# Binding a nuclear transport factor 2 family protein with a minibinder

A tryptophan on a strand, with its broad indole ring, is the most distinctive residue of this site on a nuclear transport factor 2 family protein from Gammaproteobacteria. Around it lie phenylalanines, histidines and charged side chains. The binder is a 66-residue miniprotein. All structures and binding effects described here are computed, and none has been measured.

Target sequence: MSAEMTRQIGERDAALFTSIFDNCNAENVGAMVTDDFEFYHDKWGLTGNTKQQFVDSIAGMCKRIQDGTDFRARRELIQGSMKVYPLNNYGAVETGSHRFYALTPGQPDRLTETAQFTHIWKNEQGVWKLARVISFDHQLAK

Starting binder: DDDEIMSFFQSYFLFFLDNYLAEHGPNDPYAIRLVSTLRDENGKVVTPEEYLKLTLKQRRALIRRQ

Co-folded model of the target and the binder:
Amino acid sequence: MSAEMTRQIGERDAALFTSIFDNCNAENVGAMVTDDFEFYHDKWGLTGNTKQQFVDSIAGMCKRIQDGTDFRARRELIQGSMKVYPLNNYGAVETGSHRFYALTPGQPDRLTETAQFTHIWKNEQGVWKLARVISFDHQLAK
Amino acid sequence: DDDEIMSFFQSYFLFFLDNYLAEHGPNDPYAIRLVSTLRDENGKVVTPEEYLKLTLKQRRALIRRQ
């Protein structure tokens, strides 16, 4: 396992969720994924079959957060859970576990869900782009 | 109070499903498959046409129950 590859993937992983949650920058999210991006969720199946479907869904969610009809969220990568493995000349696989929280002003963050994930990252001429998200073992918080 | 909060993934799926239905219609085979993952309060599979008749609040409640 390359320490440099692990560092790079960790940075891209963090930047992705910053773009989704902190910045709500759907255009930048689109720049971070491959054209053939696919998103799989264990409860609902293939929930993103193109980059544009994914980007549009993030943008819609972000608009509701900005207009106050949904709560802001944050993602916590569980410490020590991330593992990165090379995929030869294609890219890398990242596995891990994470928690998601709803943020209510003036209240402690509320855990909403935990899940395990597998991310496939493609190296496109030195740029890491997310090609596949496989999100599984989803557990809703009580 | 807490019945209004959706997880990130639930919120994402709501928008993905609504956008997909708007683009492809309720008769699209994949739209049917997506909606068929949902169960109403009685455990019955929801059809795309039934889903499209729901208000946003009802769609949110449906997805939160999954």

The binder's first helix presents Phe8, Phe9, Tyr12, Phe13, Phe15 and Phe16 to the target, with Phe13 resting on that tryptophan, Trp44. Each design is compared with its parent, the best design up to that point.

## F8L

The predicted effect of F8L on binding is detrimental. The binder's Phe8, in helix 1, fits among the target's Ile20, Phe21, Ile58, Met61 and Phe100. Leucine no longer reaches either isoleucine, so it probably underfills this hydrophobic pocket. Phe8 stays.

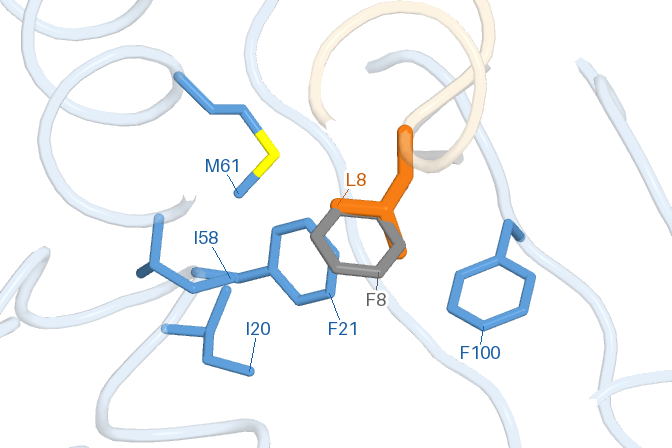
F8L beside Ile20, Phe21, Ile58, Met61 and Phe100, with the old side chain gray, the new one orange and target residues blue. These views use one predicted model apiece and draw its polar contacts as dashes; the text counts only contacts that most of the models share.

## F13Y/F16Y

With F13Y/F16Y, predicted binding is compromised. Both helix 1 rings keep their target partners: Trp44 and Thr47 for position 13, and Thr47, Gly48 and Gln53 for position 16. The contacts do not explain the loss, though the added hydroxyls may shed water without gaining hydrogen bonds. Neither edit is kept.

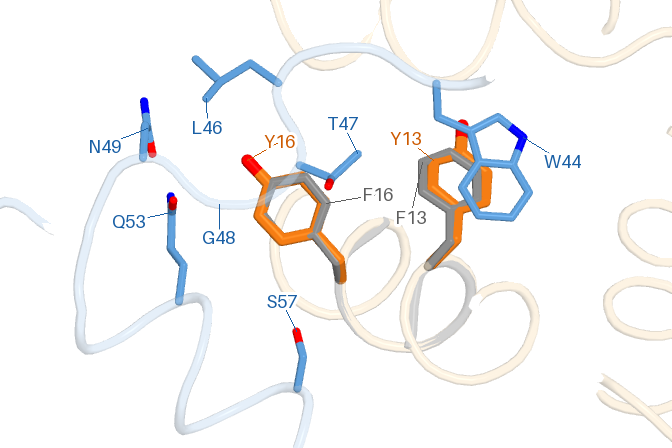
F13Y/F16Y near the target's Trp44, Thr47, Gly48 and Gln53.

## F9R/Y12F/R60W

According to the model, F9R/Y12F/R60W greatly diminishes binding, and its placement on the target becomes uncertain. In the parent, Phe9 sits among the target's Phe39, His41, Phe100, Glu113 and His138. Tyr12 lies against Phe39, Phe54, Ser57 and Ile58 and hydrogen-bonds to the Thr47 backbone, while Arg60 of helix 4 pairs with the target's Asp70. The edits put a charge among rings and remove a hydroxyl and a salt bridge. Any could be responsible, and all are discarded.

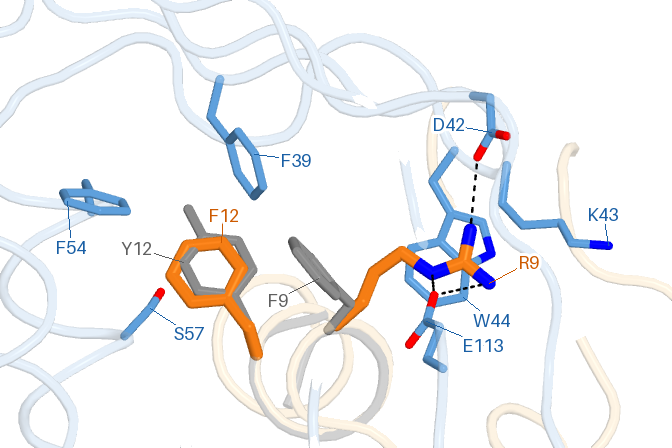
F9R and Y12F with the target's Phe39, Trp44, Phe54, Ser57 and Glu113.

## L56D

L56D pushes predicted binding upward. The binder's Leu56, in helix 4, merely leans against the target's Arg64, whereas aspartate forms a salt bridge with it. A carboxylate appears to suit this positive neighbor better than a hydrocarbon does. This design becomes the parent.

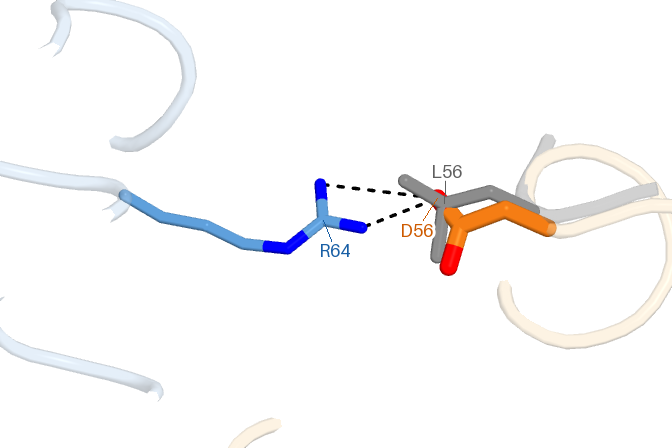
L56D beside the target's Arg64.

## F13S

F13S is expected to make the binder bind much worse. Serine hydrogen-bonds to the target's Trp44 but loses the Thr47 contact, and the binder's Leu38 and Ile63 now meet Trp44 too. These additions apparently cannot replace a phenyl ring covering both target residues. Phe13 stays.

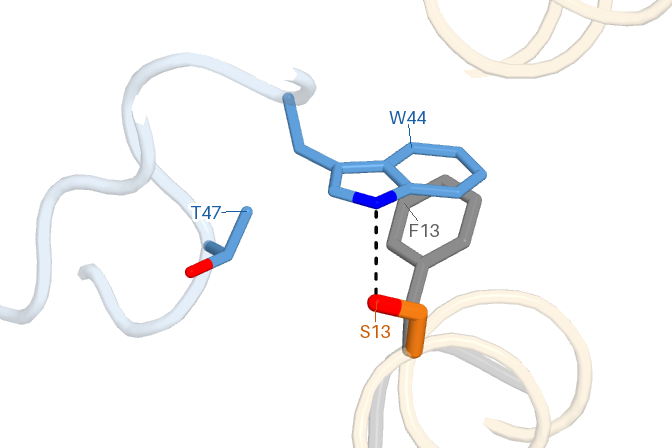
F13S beside the target's Trp44 and Thr47.

## F9L

Against the parent, F9L loses on predicted affinity. Leucine still touches the target's Phe100, Glu113 and His138 but falls short of Phe39 and His41. It probably gives up aromatic packing while offering the polar groups nothing in return. The edit is dropped.

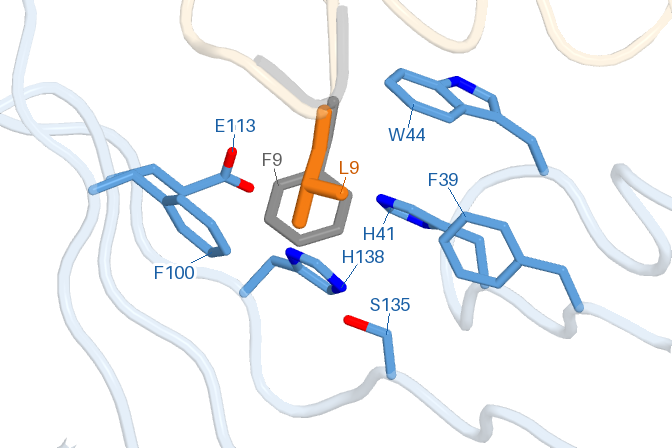
F9L among the target's Phe39, His41, Phe100, Glu113 and His138.

## I5P

The computed effect of I5P is roughly neutral. In the binder's N-terminal loop, proline meets the same target residues as isoleucine: Phe71, Ala102 and Arg110. The binder's Glu4 gains a salt bridge to Arg110, without evident benefit. Either nonpolar side chain seems adequate, and Ile5 is retained.

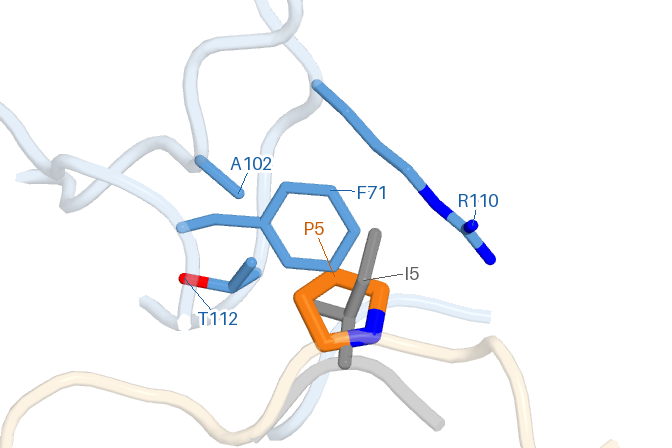
I5P near the target's Phe71, Ala102 and Arg110.

## S11Q

With S11Q, predicted binding is essentially untouched. Serine and glutamine at this helix 1 position both rest against the target's Met61, and the longer side chain finds no new steady partner. The parent is unchanged.

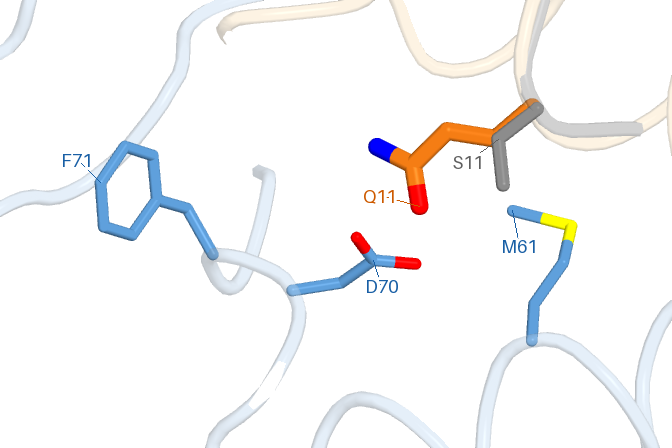
S11Q near the target's Met61, Asp70 and Phe71.

## F13R/L38V

The model indicates that F13R/L38V sharply diminishes binding. Arg13 lies against the target's Trp44 and hydrogen-bonds to Thr47, while shortening the binder's loop residue Leu38 removes a faint Trp44 contact. The edits are not separated, but the result agrees with F13S: a polar bond seems a poor exchange for the phenyl ring. Both are dropped.

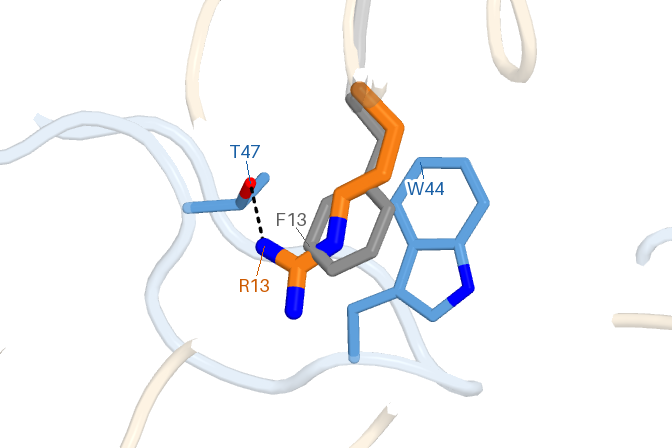
F13R beside the target's Trp44 and Thr47.

## F9L/F15Y/N19M

F9L/F15Y/N19M pushes predicted binding far downward. The binder shifts, and its Tyr12 loses packing against the target's Thr47 and Met61. Along helix 1, Leu9 lacks the contacts with His41 and Glu113, Tyr15 lacks those with Met61 and Arg64, and Met19 settles against the target's Asp56. F9L is unfavorable alone, so it probably contributes, but the other edits' shares are unknown. None is kept.

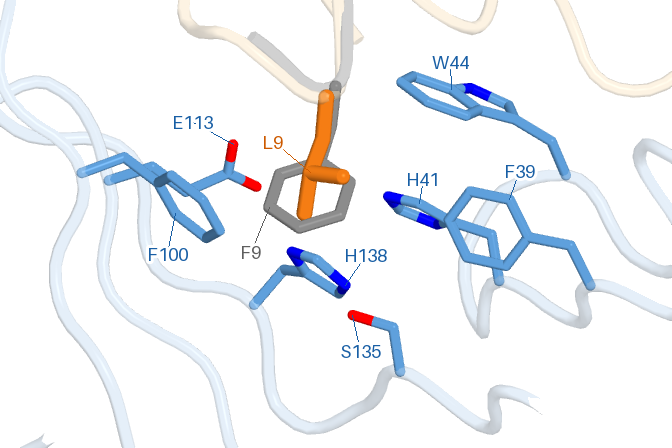
F9L with the target's Phe39, His41, Phe100, Glu113 and His138.

## I5D/L34R

I5D/L34R is predicted to make the binder bind much worse. Asp5 forms a salt bridge with the target's Arg110 but abandons Phe71 and Ala102. In helix 2, Arg34 hydrogen-bonds to the target backbone at Trp44 and Leu46, residues that leucine only grazes. Lost nonpolar contact and the cost of desolvating new charges may outweigh these bonds. The parent stands.

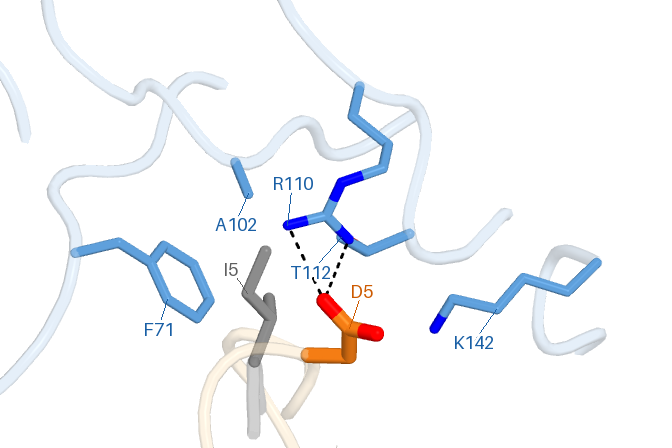
I5D near the target's Phe71, Ala102 and Arg110.

## F9S/S11Q/F15P

Against the parent, F9S/S11Q/F15P wins on predicted affinity. Ser9 gives up the target's Phe39 and Phe100 but hydrogen-bonds to His41, Glu113 and His138, and its backbone also bonds to Glu113. Gln11 now reaches Asp70 and bonds to the Phe71 backbone. Pro15 keeps Ser57, Gly60 and Met61 while releasing Arg64.

Serine plausibly satisfies polar groups that phenylalanine and leucine only cover. Still, S11Q alone is about neutral and the other edits are not isolated, so the credit belongs to the combination. It becomes the parent.

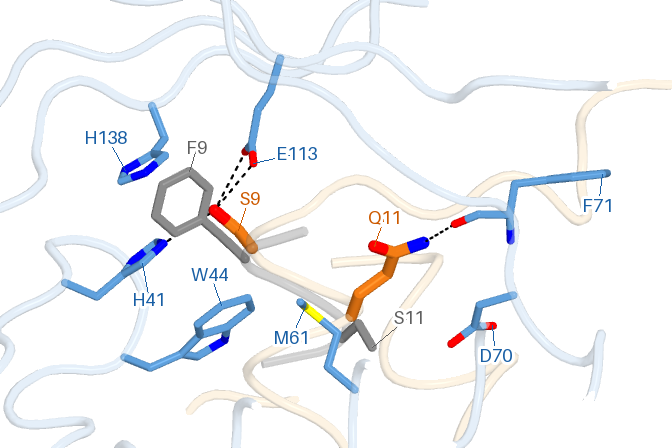
F9S and S11Q with the target's His41, Met61, Asp70, Phe71, Glu113 and His138.

## Y30Q/V35A

The predicted effect of Y30Q/V35A is favorable. Both edits lie in helix 2. Gln30 only brushes the target's Leu46, losing tyrosine's packing and backbone hydrogen bond there, and position 35 has no lasting target contact before or after. Elsewhere, the binder's Leu38 and Gln66 settle against Trp44, and Ser9 exchanges packing with Trp44 for a backbone hydrogen bond. The gain may therefore be indirect, from a better fit around the indole. Both edits are carried forward.

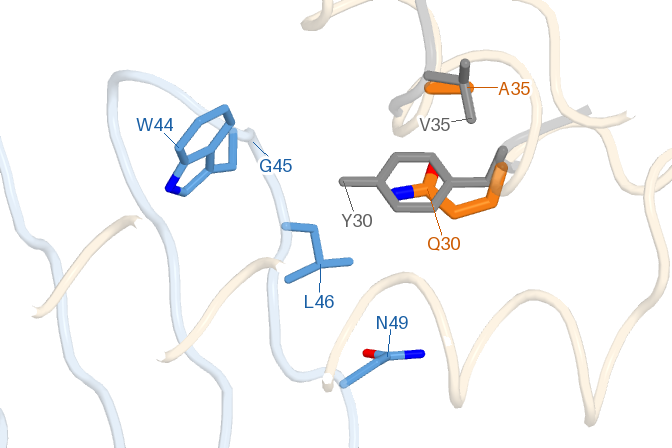
Y30Q/V35A near the target's Trp44, Gly45 and Leu46.

## D2S

D2S would probably leave binding about the same. The binder's N-terminal loop loses the salt bridge from Asp2 to the target's Arg110, but Asp1 takes it over, which may explain the tolerance. The binder's Arg60 also gains a hydrogen bond to the target's Thr69 backbone. Asp2 is retained.

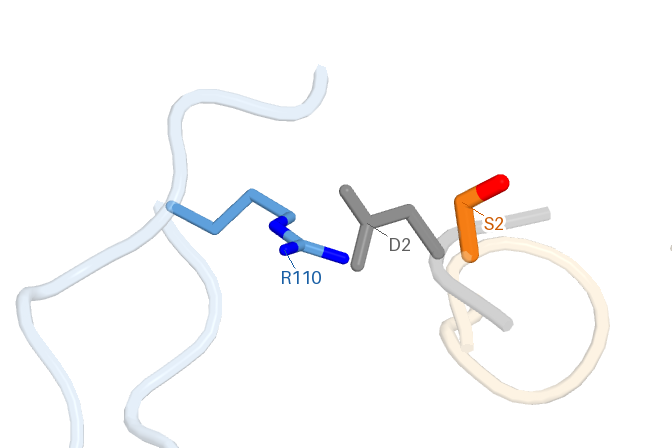
D2S beside the target's Arg110.

## I63Y

By the model's account, I63Y likely diminishes binding. Either side chain at this helix 4 position makes only glancing contact with the target's Trp44. With tyrosine, however, the binder's Leu38 and Gln66 leave Trp44, and Ser9 trades its backbone bond there for packing. The bulkier ring may disturb that arrangement. Ile63 stays.

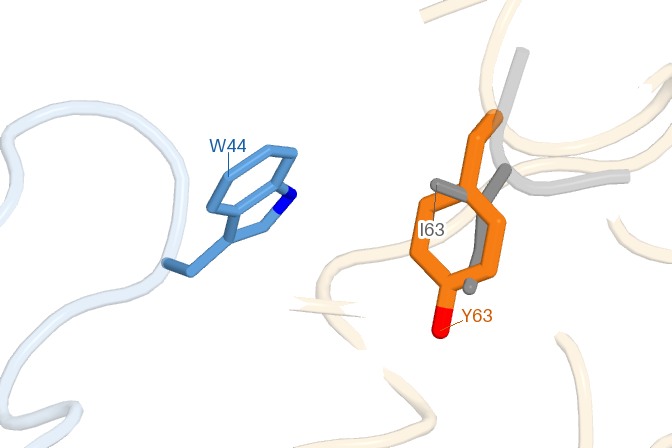
I63Y near the target's Trp44.

## S9Y

S9Y pushes predicted binding downward. Tyrosine restores aromatic contact with the target's Phe39 and Phe100 and hydrogen-bonds to His98. It forfeits serine's bonds to His41, Glu113, His138 and Trp44, and the binder's Leu38 and Gln66 again leave Trp44. In this parent, the polar network seems worth more than a filled pocket. Ser9 stays.

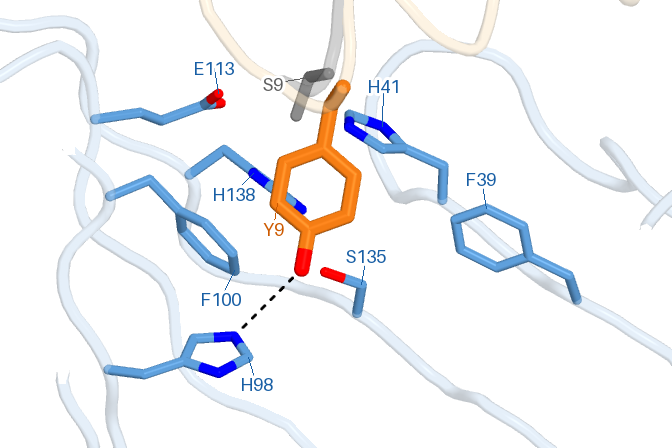
S9Y among the target's Phe39, His41, His98, Phe100, Glu113 and His138.

## F8W/F16Y/L34Q

F8W/F16Y/L34Q is expected to make the binder bind worse. Trp8 extends to the target's Ile20 and Ile58, which Phe8 no longer reaches in this parent. Tyr16 loses Ser57 but bonds to the Leu46 backbone, and Gln34 bonds to the backbone of Trp44 and Leu46. Against these gains, the binder's Leu38 and Gln66 lose Trp44, as does the Ser9 backbone bond. That disruption may explain the decline, although no single edit can be blamed. None is kept.

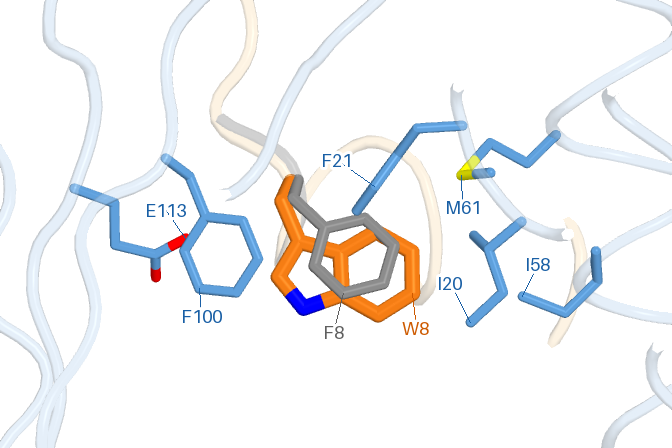
F8W among the target's Ile20, Phe21, Ile58, Met61 and Phe100.

## The resulting binder

The best design carries F9S/S11Q/F15P/Y30Q/V35A/L56D. It is predicted to bind far better than the starting binder, and its interface is modelled with confidence.

Final binder: DDDEIMSFSQQYFLPFLDNYLAEHGPNDPQAIRLASTLRDENGKVVTPEEYLKLTDKQRRALIRRQ

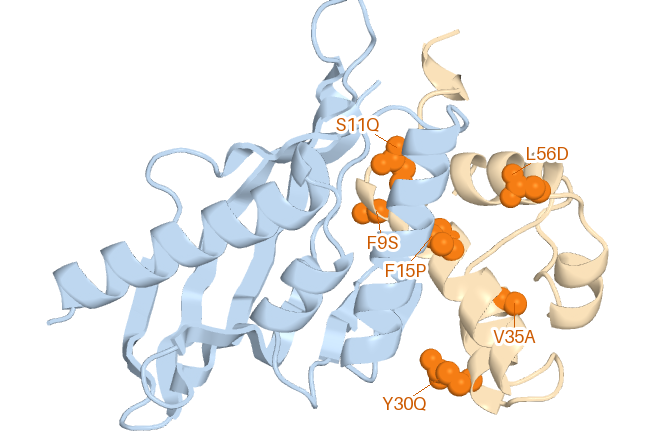
The final complex, with the target pale blue, the binder pale orange and side chains that differ from the start as orange spheres.

## What this target wants

The predictions favor an aromatic core on binder helix 1: Phe8 against the target's Phe21, Met61 and Phe100, and Phe13 across Trp44 and Thr47. Tyr12, bonded to the Thr47 backbone, and Phe16, beside Thr47 and Gln53, complete it, though neither is varied alone. Beside this core, they favor a small hydrogen-bonding serine at position 9, facing His41, Glu113 and His138, in company with Gln11 and Pro15.

At the edges, the favored binder offers Asp56 to the target's Arg64, Arg60 to Asp70, an N-terminal acid to Arg110 and a nonpolar residue at position 5 to Phe71. With Gln30 and Ala35 in place, its Leu38 and Gln66 also close around Trp44.

The predictions disfavor leucine at positions 8 and 9, tyrosine in place of Ser9 or Ile63, and polar replacements for Phe13. Designs with tyrosine at 16 or a polar residue at 34 also fare worse, though always alongside other edits. Above all, new hydrogen bonds do not appear to repay lost packing around the target's Trp44.